Designing a minibinder against a DUF61 family protein

How does a small helical protein hold on to a surface crowded with positive charge? That was the problem posed by this site on a DUF61 family protein from Holophagaceae. Largely helical, it mixed arginines and a lysine with nonpolar patches, so a partner had to accommodate long, flexible cations while finding something solid to rest against.

The target sequence, possibly one domain of the protein, was: MESHKRPPVGPEEAFGRAFILPAKRARFIQFLANPRRRQEVLDRLGHGLPVIPELAREVPGPQDFPLELEKLLRGLGAGDGCHVIAYCLKADGKALPLREALNLVCMSEHGAILCCVPGRLAYYKPESPAPGILLELRPVT

The starting minibinder, 77 residues long, was: MSASGYEFSEELQGMLVFFARDAVERARRAGRRRVDLELLEREWEVAFEDELEKMSEEEREAMLREAERLVEEFEAQ

Predicted complex (target, then binder):
């Protein structure tokens, strides 16, 4: 029997394993990975995300301040790129430069997730008027 | 699986494998060797609510037994 190595975890699975409630993450991850089911997740993205509340905090300030949000995320360890999960954006499922992603997300009316550091740092923008949510998993030492 | 009475779709089986592996990983991070099966069943009911609504009681029991079997398998690893 050959040893079966797991493939590297992609940014969407890393997000789900880190930030989505245990009871909800299997559906979230599997549906996003399946092109036939992905839209079902995206259709609801603006209406809330079943995140682990201890890892989530509201970001102060209006959604039209992408430069302030970039500064915050870079201060928390974000690099120059991020993976985008977004309703009806051409950017869905793609890696974009952080500033470009923030400009798109802050203008979005339908919800988006920016996976800034896979499994460790993300930003969730729900439908207005709900505030943006910072998601952070601190390293285990 | 057909030999044991019920076939689960590839999608559902994949979700069951993920669910069971995640439960074992969470138990290990908490310093436990074994998954709390009573808690597992409660989480399972929430995780698969939509699928369970479409199943007979016999199908539900078979699915729960498969989840528990997978947990046992992953605990042994």
């Amino acid at each position: 029997m050959e040893s079966h190595k797991r493939p590297p975890v992609g940014p969407e699975e890393a997000f789900g394993r880190a930030f989505i409630l245990p009871a909800k993450r299997a559906r979230f991850i599997q549906f996003l990975a399946n092109p036939r089911r992905r839209q079902e997740v995206l259709d609801r993205l603006g209406h809330g995300l079943p995140v682990i509340p201890e890892l989530a905090r509201e970001v102060p300030g209006p959604q039209d301040f992408p430069l302030e949000l970039e500064k915050l995320l870079r201060g928390l360890g974000a690099g120059d790129g991020c993976h985008v999960i977004a309703y009806c954006l051409k950017a869905d499922g793609k890696a974009l430069p952080l500033r470009e992603a923030l400009n798109l997300v802050c203008m979005s009316e339908h919800g988006a997730i920016l996976c800034c550091v896979p499994g460790r740092l993300a930003y969730y923008k729900p439908e207005s008027p709900a505030p943006g949510i910072l998601l952070e998993l601190r390293p285990v030492t | 699986m057909s030999a044991s009475g019920y076939e689960f779709s590839e999608e559902l089986q994949g979700m069951l494998v993920f669910f069971a592996r995640d439960a074992v990983e969470r138990a290990r991070r908490a310093g436990r060797r074994r998954v709390d099966l009573e808690l597992l069943e409660r989480e399972w009911e929430v995780a698969f609510e939509d699928e369970l609504e479409k199943m007979s009681e016999e199908e539900r029991e078979a699915m729960l037994r498969e989840a528990e079997r997978l947990v046992e398998e992953f605990e042994a690893q």

No affinity was measured here; all structures and outcomes were computed predictions.

At the start, the binder's first helix lay along the target's Arg17, Arg25, Ala26, Ile29 and Gln30, reaching Phe31 and Arg37, while its second helix met the target's Ala23 and Arg27. Each trial introduced mutations into the best design so far, called the reference, and was compared with it.

Trial 1. The predicted effect of F18Q on binding was detrimental. The binder's Phe18, in the first helix, had rested against the target's Arg17, Arg25, Ala26 and Ile29, and with glutamine there the complex could not be modelled confidently. A phenyl ring can cover both nonpolar side chains and the hydrocarbon stems of arginines, a job to which a polar amide was probably less suited.

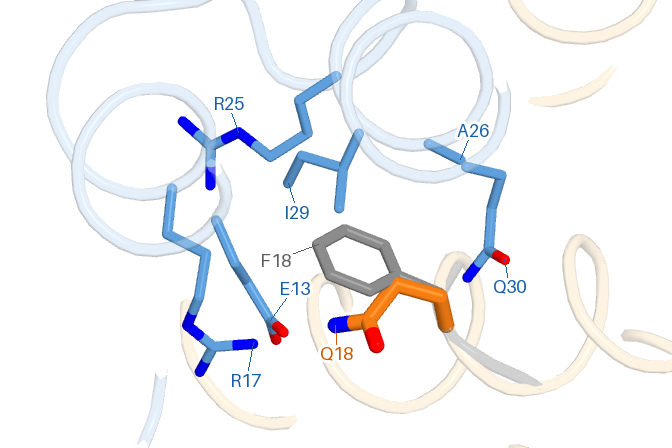
F18Q laid onto the reference pose, with the old side chain gray, the new one orange and target residues, including Arg17, Arg25, Ala26 and Ile29, blue. Here and below, any dashes link polar atoms that lie close in one sampled model; the description keeps to bonds found in a majority of the models.

Trial 2. The binder bearing E11R underperformed the reference in the prediction. Glu11, early in the first helix, had touched the target's Phe31 and formed a salt bridge with its Arg37. The variant had no dependable binding position, plausibly because the mutation removed that bridge and brought another positive charge to a basic surface.

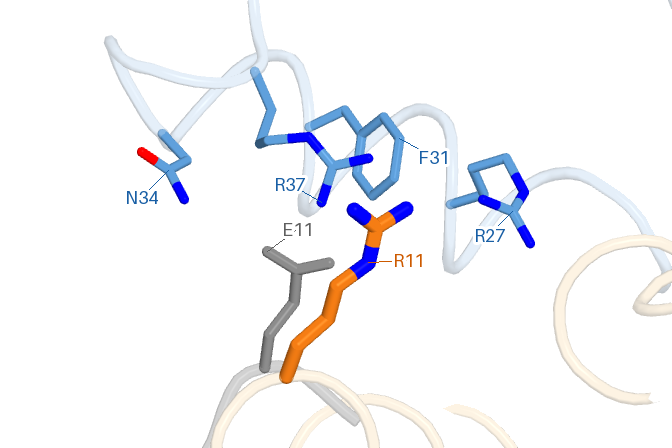
E11R overlaid on the reference pose, with target Phe31, Asn34 and Arg37.

Trial 3. The R26F variant was expected to bind less avidly than the reference. The binder's Arg26, in the first helix, lay against the target's Pro22 and close to the like charge of its Arg25. Phenylalanine might have relieved that repulsion, yet no convincing complex emerged. The old contacts did not readily explain why.

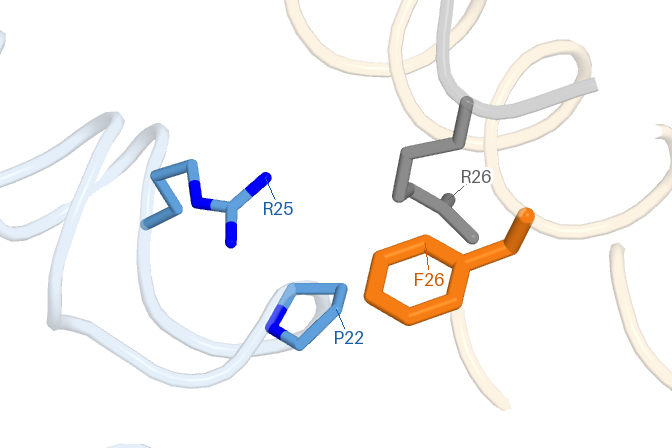
R26F beside target Pro22 and Arg25.

Trial 4. Applied to this binder, D50L was predicted to benefit binding. Position 50, in the second helix, only grazed the target's Arg27, whether as aspartate or leucine. The gains came elsewhere: the binder's Ala47 made a backbone hydrogen bond to Arg27, and its Glu11 settled against the target's Arg37. Leucine favors helices more than aspartate does, so it may have steadied this segment. D50L entered the reference.

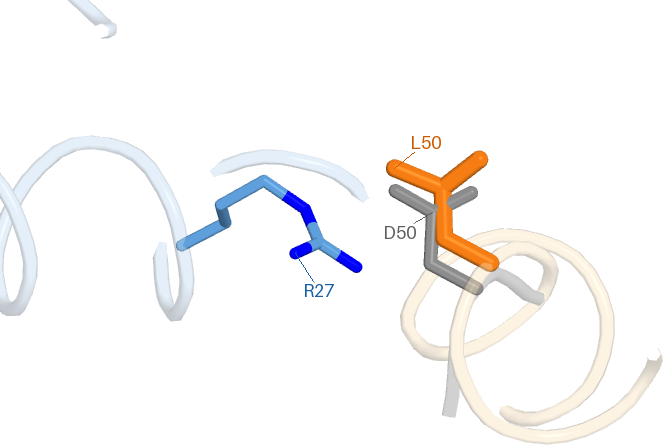
D50L beside target Arg27.

Trial 5. F18G sharply weakened predicted affinity. In the updated reference, the binder's Phe18 covered the target's Arg17, Arg25, Ala26, Ile29 and Gln30. Glycine left no side chain to fill that space, and the model could not place the binder reliably. Lost packing was the likely cause, perhaps compounded by a more flexible helix.

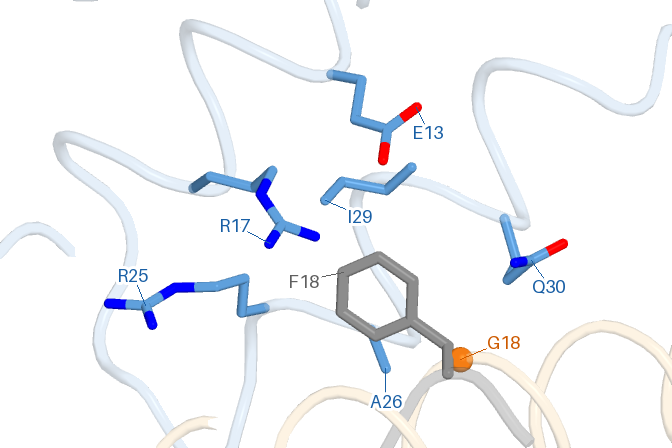
F18G with target Arg17, Arg25, Ala26, Ile29 and Gln30.

Trial 6. The R26H variant's computed grip on the target was far looser than the reference's. The binder again gave up the arginine lying on the target's Pro22, and its position again became uncertain. With both phenylalanine and histidine faring poorly, arginine's reach and flexibility may have been worth more than its proximity to the target's Arg25 cost.

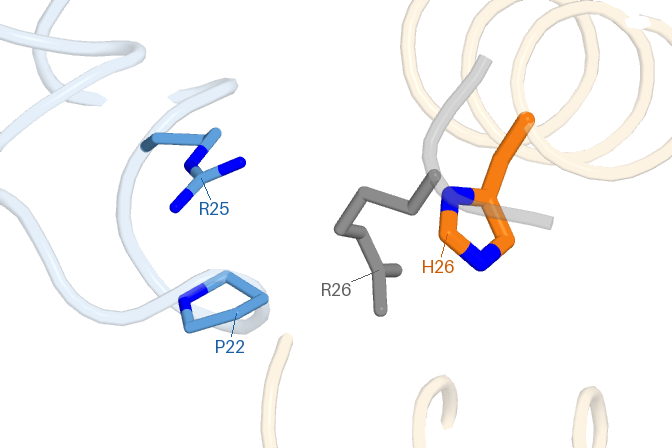
R26H beside target Pro22 and Arg25.

Trial 7. The modelled effect of E11N/F18Y/R21S/R26Y was strongly detrimental. These first-helix mutations removed the salt bridge to the target's Arg37, added a hydroxyl to the ring on its Ala26 and Ile29, and replaced the arginine on its Pro22. Losing the binder's Arg21 could have eased repulsion from the target's Arg6, but no credible complex formed, and the blame could not be apportioned.

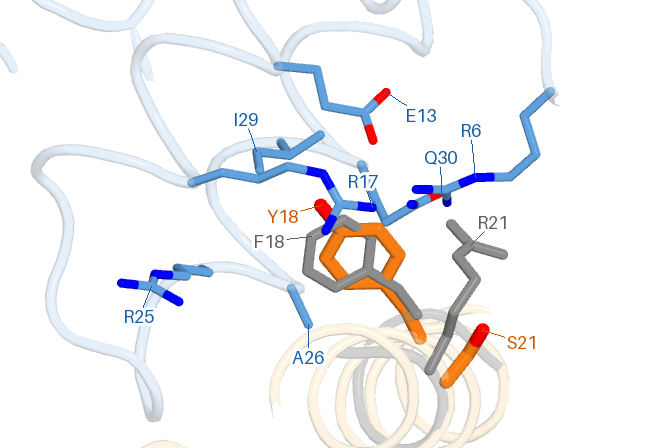
F18Y and R21S superimposed on the reference pose, with target Arg6, Arg17, Arg25 and Ile29.

Trial 8. The binder bearing E11W/E25S/R29A/F48S was predicted to fall far short of the reference. Its Glu11 and Glu25 had paired with the target's Arg37 and Arg17, respectively, whereas its Arg29 had no persistent contact and its Phe48 only brushed the target's Arg27. The variant's placement was unresolved. Lost charge pairing was one possible cause, and losing Phe48 might also have loosened the binder's fold.

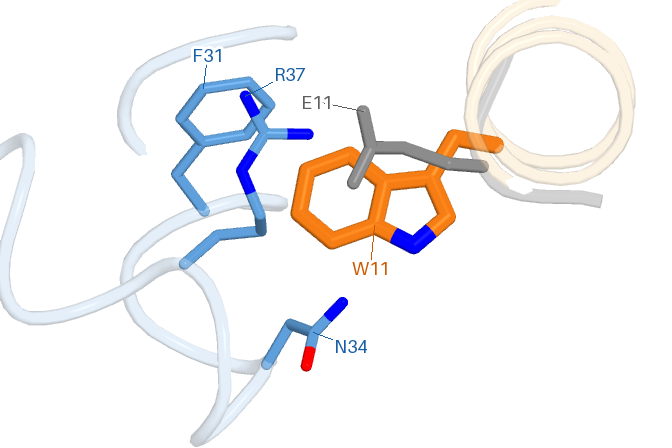
E11W laid onto the reference pose, with target Phe31, Asn34 and Arg37.

Trial 9. The E11A variant was expected to bind much less avidly than the reference. Alanine could neither pair with the target's Arg37 nor match glutamate's reach toward its Phe31, and no reliable binding mode was found. Because alanine adds no charge and suits helices, this suggested that glutamate itself contributed something valuable.

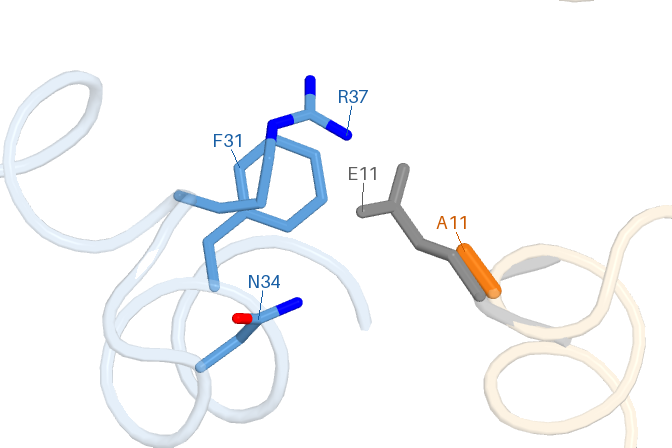
E11A overlaid on the reference pose, with target Phe31, Asn34 and Arg37.

Trial 10. Applied to the reference, E43T was predicted to be highly detrimental. The binder's Glu43, in the second helix, made only glancing contact with the target's Pro22 and Ala23, yet threonine left the docking uncertain. So light a contact hardly explained the loss. Threonine's branching next to the backbone may have disturbed the helix, or the negative charge may have mattered near this basic site.

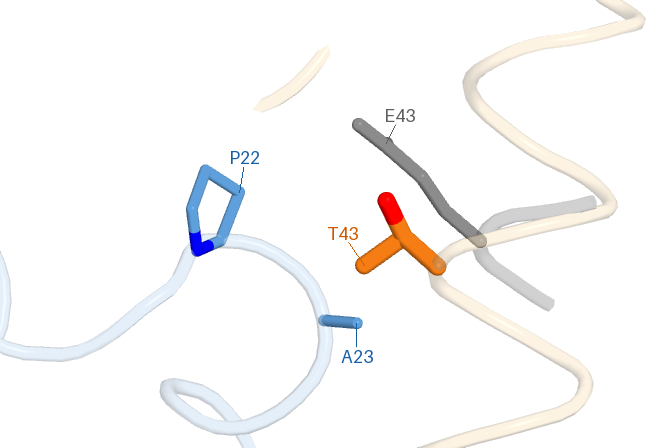
E43T placed on the reference pose, with target Pro22 and Ala23.

Trial 11. A47G greatly improved predicted affinity. The binder's Ala47, in the second helix, had pressed against the target's Ala23. Glycine gave up that contact but kept the backbone hydrogen bond to the target's Arg27, while the binder's Glu43 now packed against Ala23 and its Met15 against the target's Ala26. Glycine usually costs helix stability, but removing a methyl group here may have let the surfaces seat more closely. A47G was carried forward.

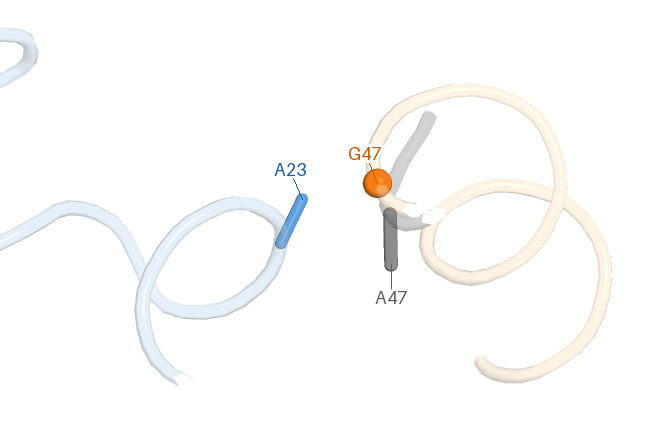
A47G beside target Ala23.

Trial 12. The Q13M/V17T/V46E/E72A variant's modelled grip was tighter than before. Binder positions 13 and 17 in the first helix, and 72 in the third, had no lasting target contact before or after. In the second helix, Val46 had touched only the target's Ala23; glutamate kept that contact, added packing against the target's Lys24 and made a backbone hydrogen bond with it. The binder's Glu11, meanwhile, lost touch with the target's Phe31. V46E was the most plausible contributor, though it was never isolated, and all four mutations joined the reference.

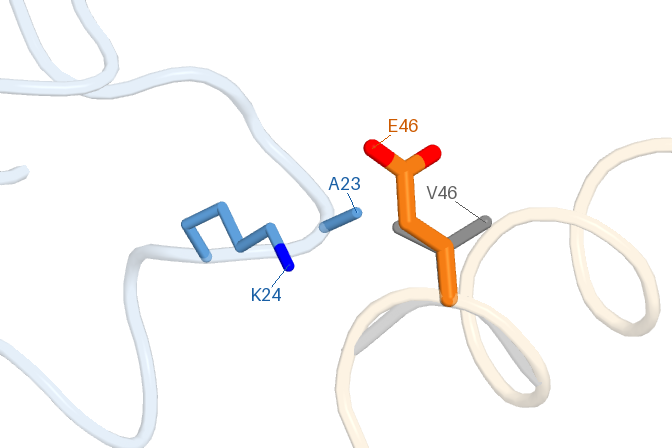
V46E beside target Ala23 and Lys24.

Trial 13. The computed effect of E43V was strongly detrimental. The binder's Glu43 had rested on the target's Ala23, and valine touched both Ala23 and Pro22. The binder's Glu11 also regained the target's Phe31, and its Phe18 reached the target's Glu13. Thus a design could gain contacts and still fare worse. Like threonine, valine is uncharged and branches next to the backbone, and either property could have been responsible.

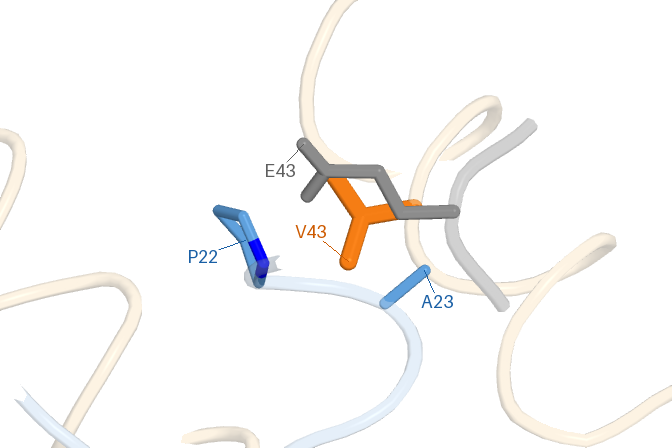
E43V beside target Pro22 and Ala23.

Trial 14. The binder bearing E11H/D22E/R26P/E46L badly underperformed the reference in the model, and its position could not be established. The mutations removed the glutamates facing the target's Arg37 and Lys24, lengthened the acid paired with its Arg25, and put proline opposite its Pro22. A proline within the binder's first helix would interrupt backbone hydrogen bonding, but it was only one of several suspects.

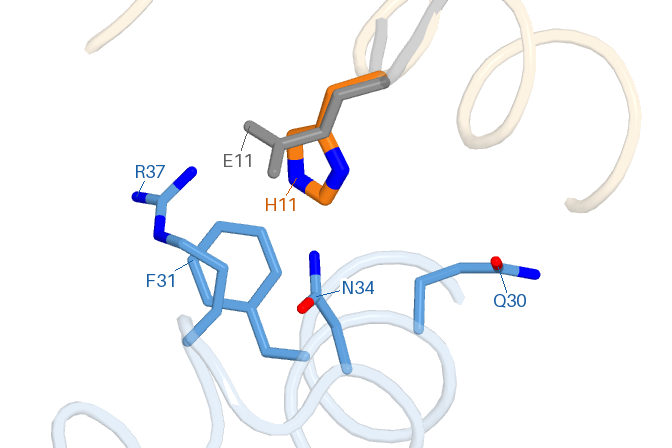
E11H superimposed on the reference pose, with target Gln30, Phe31, Asn34 and Arg37.

Trial 15. The F18G variant, now built on the improved design, was expected to bind less avidly than the reference. Where the binder's phenylalanine had covered the target's Arg17, Arg25, Ala26 and Ile29, glycine merely skimmed Ala26. This time a complex was modelled, with new backbone hydrogen bonds linking the binder's Glu11 and Met15 to the target's Gln30, and its Asp22 leaning on Arg25. The intervening mutations may have cushioned the loss, but the ring was still preferred.

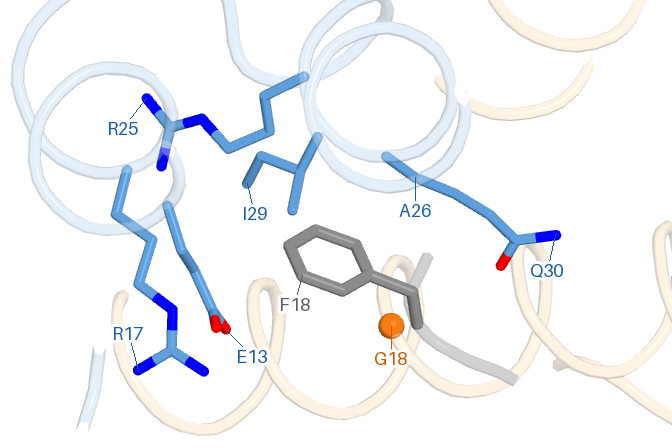
F18G with target Arg17, Arg25, Ala26 and Ile29.

Trial 16. Applied to this binder, E11M was predicted to harm binding severely. Glu11 had both packed against the target's Arg37 and paired with its charge. Methionine offered similar length without the charge, and gave no trustworthy complex. Alongside the arginine and alanine results, this pointed to the carboxylate as the important feature.

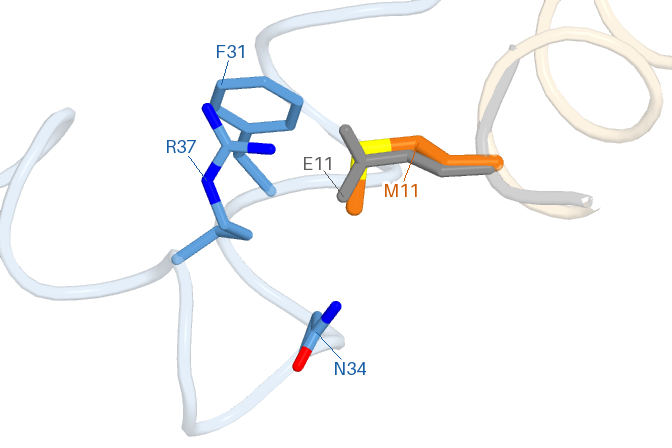
E11M laid onto the reference pose, with target Phe31, Asn34 and Arg37.

Trial 17. E11K/F18W/L50M/E51V greatly weakened predicted affinity and left the binding mode undefined. The binder lost the Glu11 and Glu51 salt bridges to the target's Arg37 and Arg27, respectively. It also acquired a bulkier ring at position 18 and a methionine where Leu50 had grazed Arg27. The charge changes offered a reasonable explanation, so tryptophan and methionine could not be judged individually.

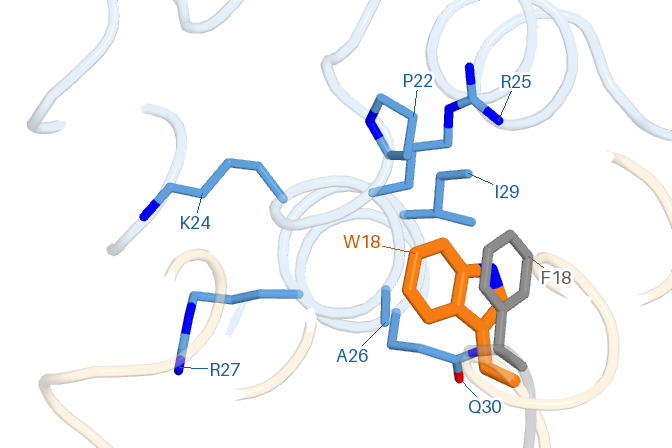
F18W overlaid on the reference pose, with target Arg25, Ala26, Ile29 and Gln30.

Trial 18. The F19L/R21E/D22Y/F48W variant's predicted grip was much looser than before. The binder's Asp22 had formed a salt bridge with the target's Arg25, which tyrosine could not reproduce. Its Phe19 and Phe48 had only lightly touched the target's Ala26 and Arg27, respectively, and its Arg21 no longer had a consistent partner. No firm pose emerged; the lost bridge, altered packing within the binder, or both could have contributed.

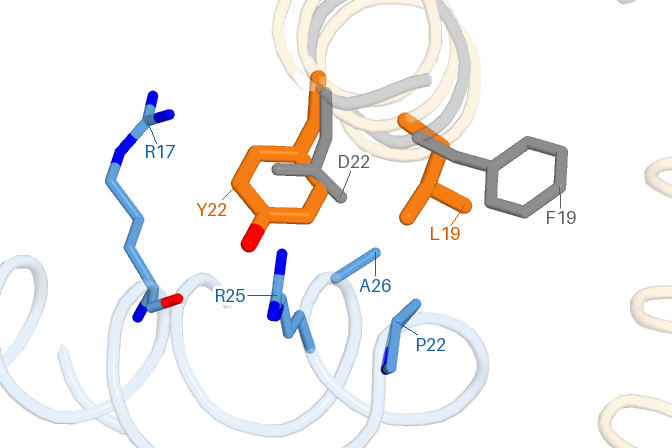
D22Y and F19L placed on the reference pose, with target Arg17, Pro22, Arg25 and Ala26.

Trial 19. The predicted effect of E51D on binding was essentially neutral. The shorter acid in the binder's second helix preserved the salt bridge with the target's Arg27. The backbone hydrogen bond between the binder's Gly47 and that arginine disappeared, while its Asp22 gained packing against the target's Arg25. Either acid apparently served here, and the reference kept Glu51.

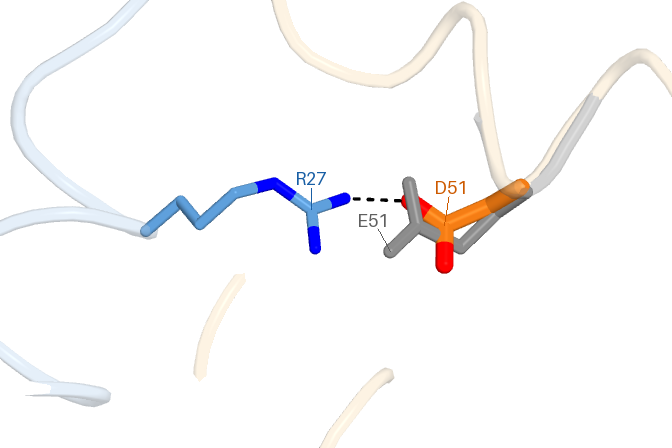
E51D beside target Arg27.

The best design overall came from trial 12 and carried Q13M/V17T/V46E/A47G/D50L/E72A. It was predicted to bind far better than the starting design, with a confidently modelled interface.

Its sequence was: MSASGYEFSEELMGMLTFFARDAVERARRAGRRRVDLELLEREWEEGFELELEKMSEEEREAMLREAERLVAEFEAQ

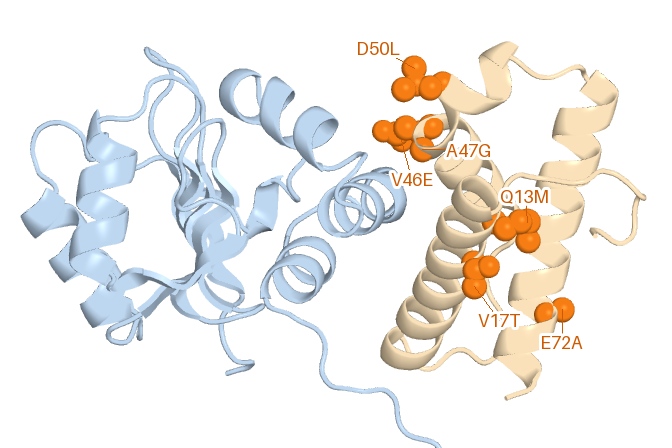
The whole final complex, with the target pale blue, the binder pale orange and side chains that differ from the start shown as orange spheres.

What, then, did this target want? On the binder's first helix, the predictions favored a nonpolar center flanked by acids. Phe18 covered the target's Ala26, Ile29 and neighboring arginines, while Met15, never mutated, lay across its Ala26, Arg27, Gln30 and Phe31. Glu11, paired with the target's Arg37, was the best-supported charge. The binder's Asp22 paired with the target's Arg25, and its Glu25 with Arg6 and Arg17, although neither was tested alone. Arginine remained the preferred residue at binder position 26, against the target's Pro22, despite the like charge nearby.

On the second helix, the predictions favored glycine at 47 and glutamate at 43, both near the target's Ala23, with leucine at 50. Either acid worked at 51, facing the target's Arg27. Glutamate at 46, against the target's Lys24, was supported only as part of a combination.

The changes to avoid, by these predictions, were removing or reversing the binder's charge at 11, trading its ring at 18 for glutamine or glycine, putting phenylalanine or histidine at 26, and placing threonine or valine at 43.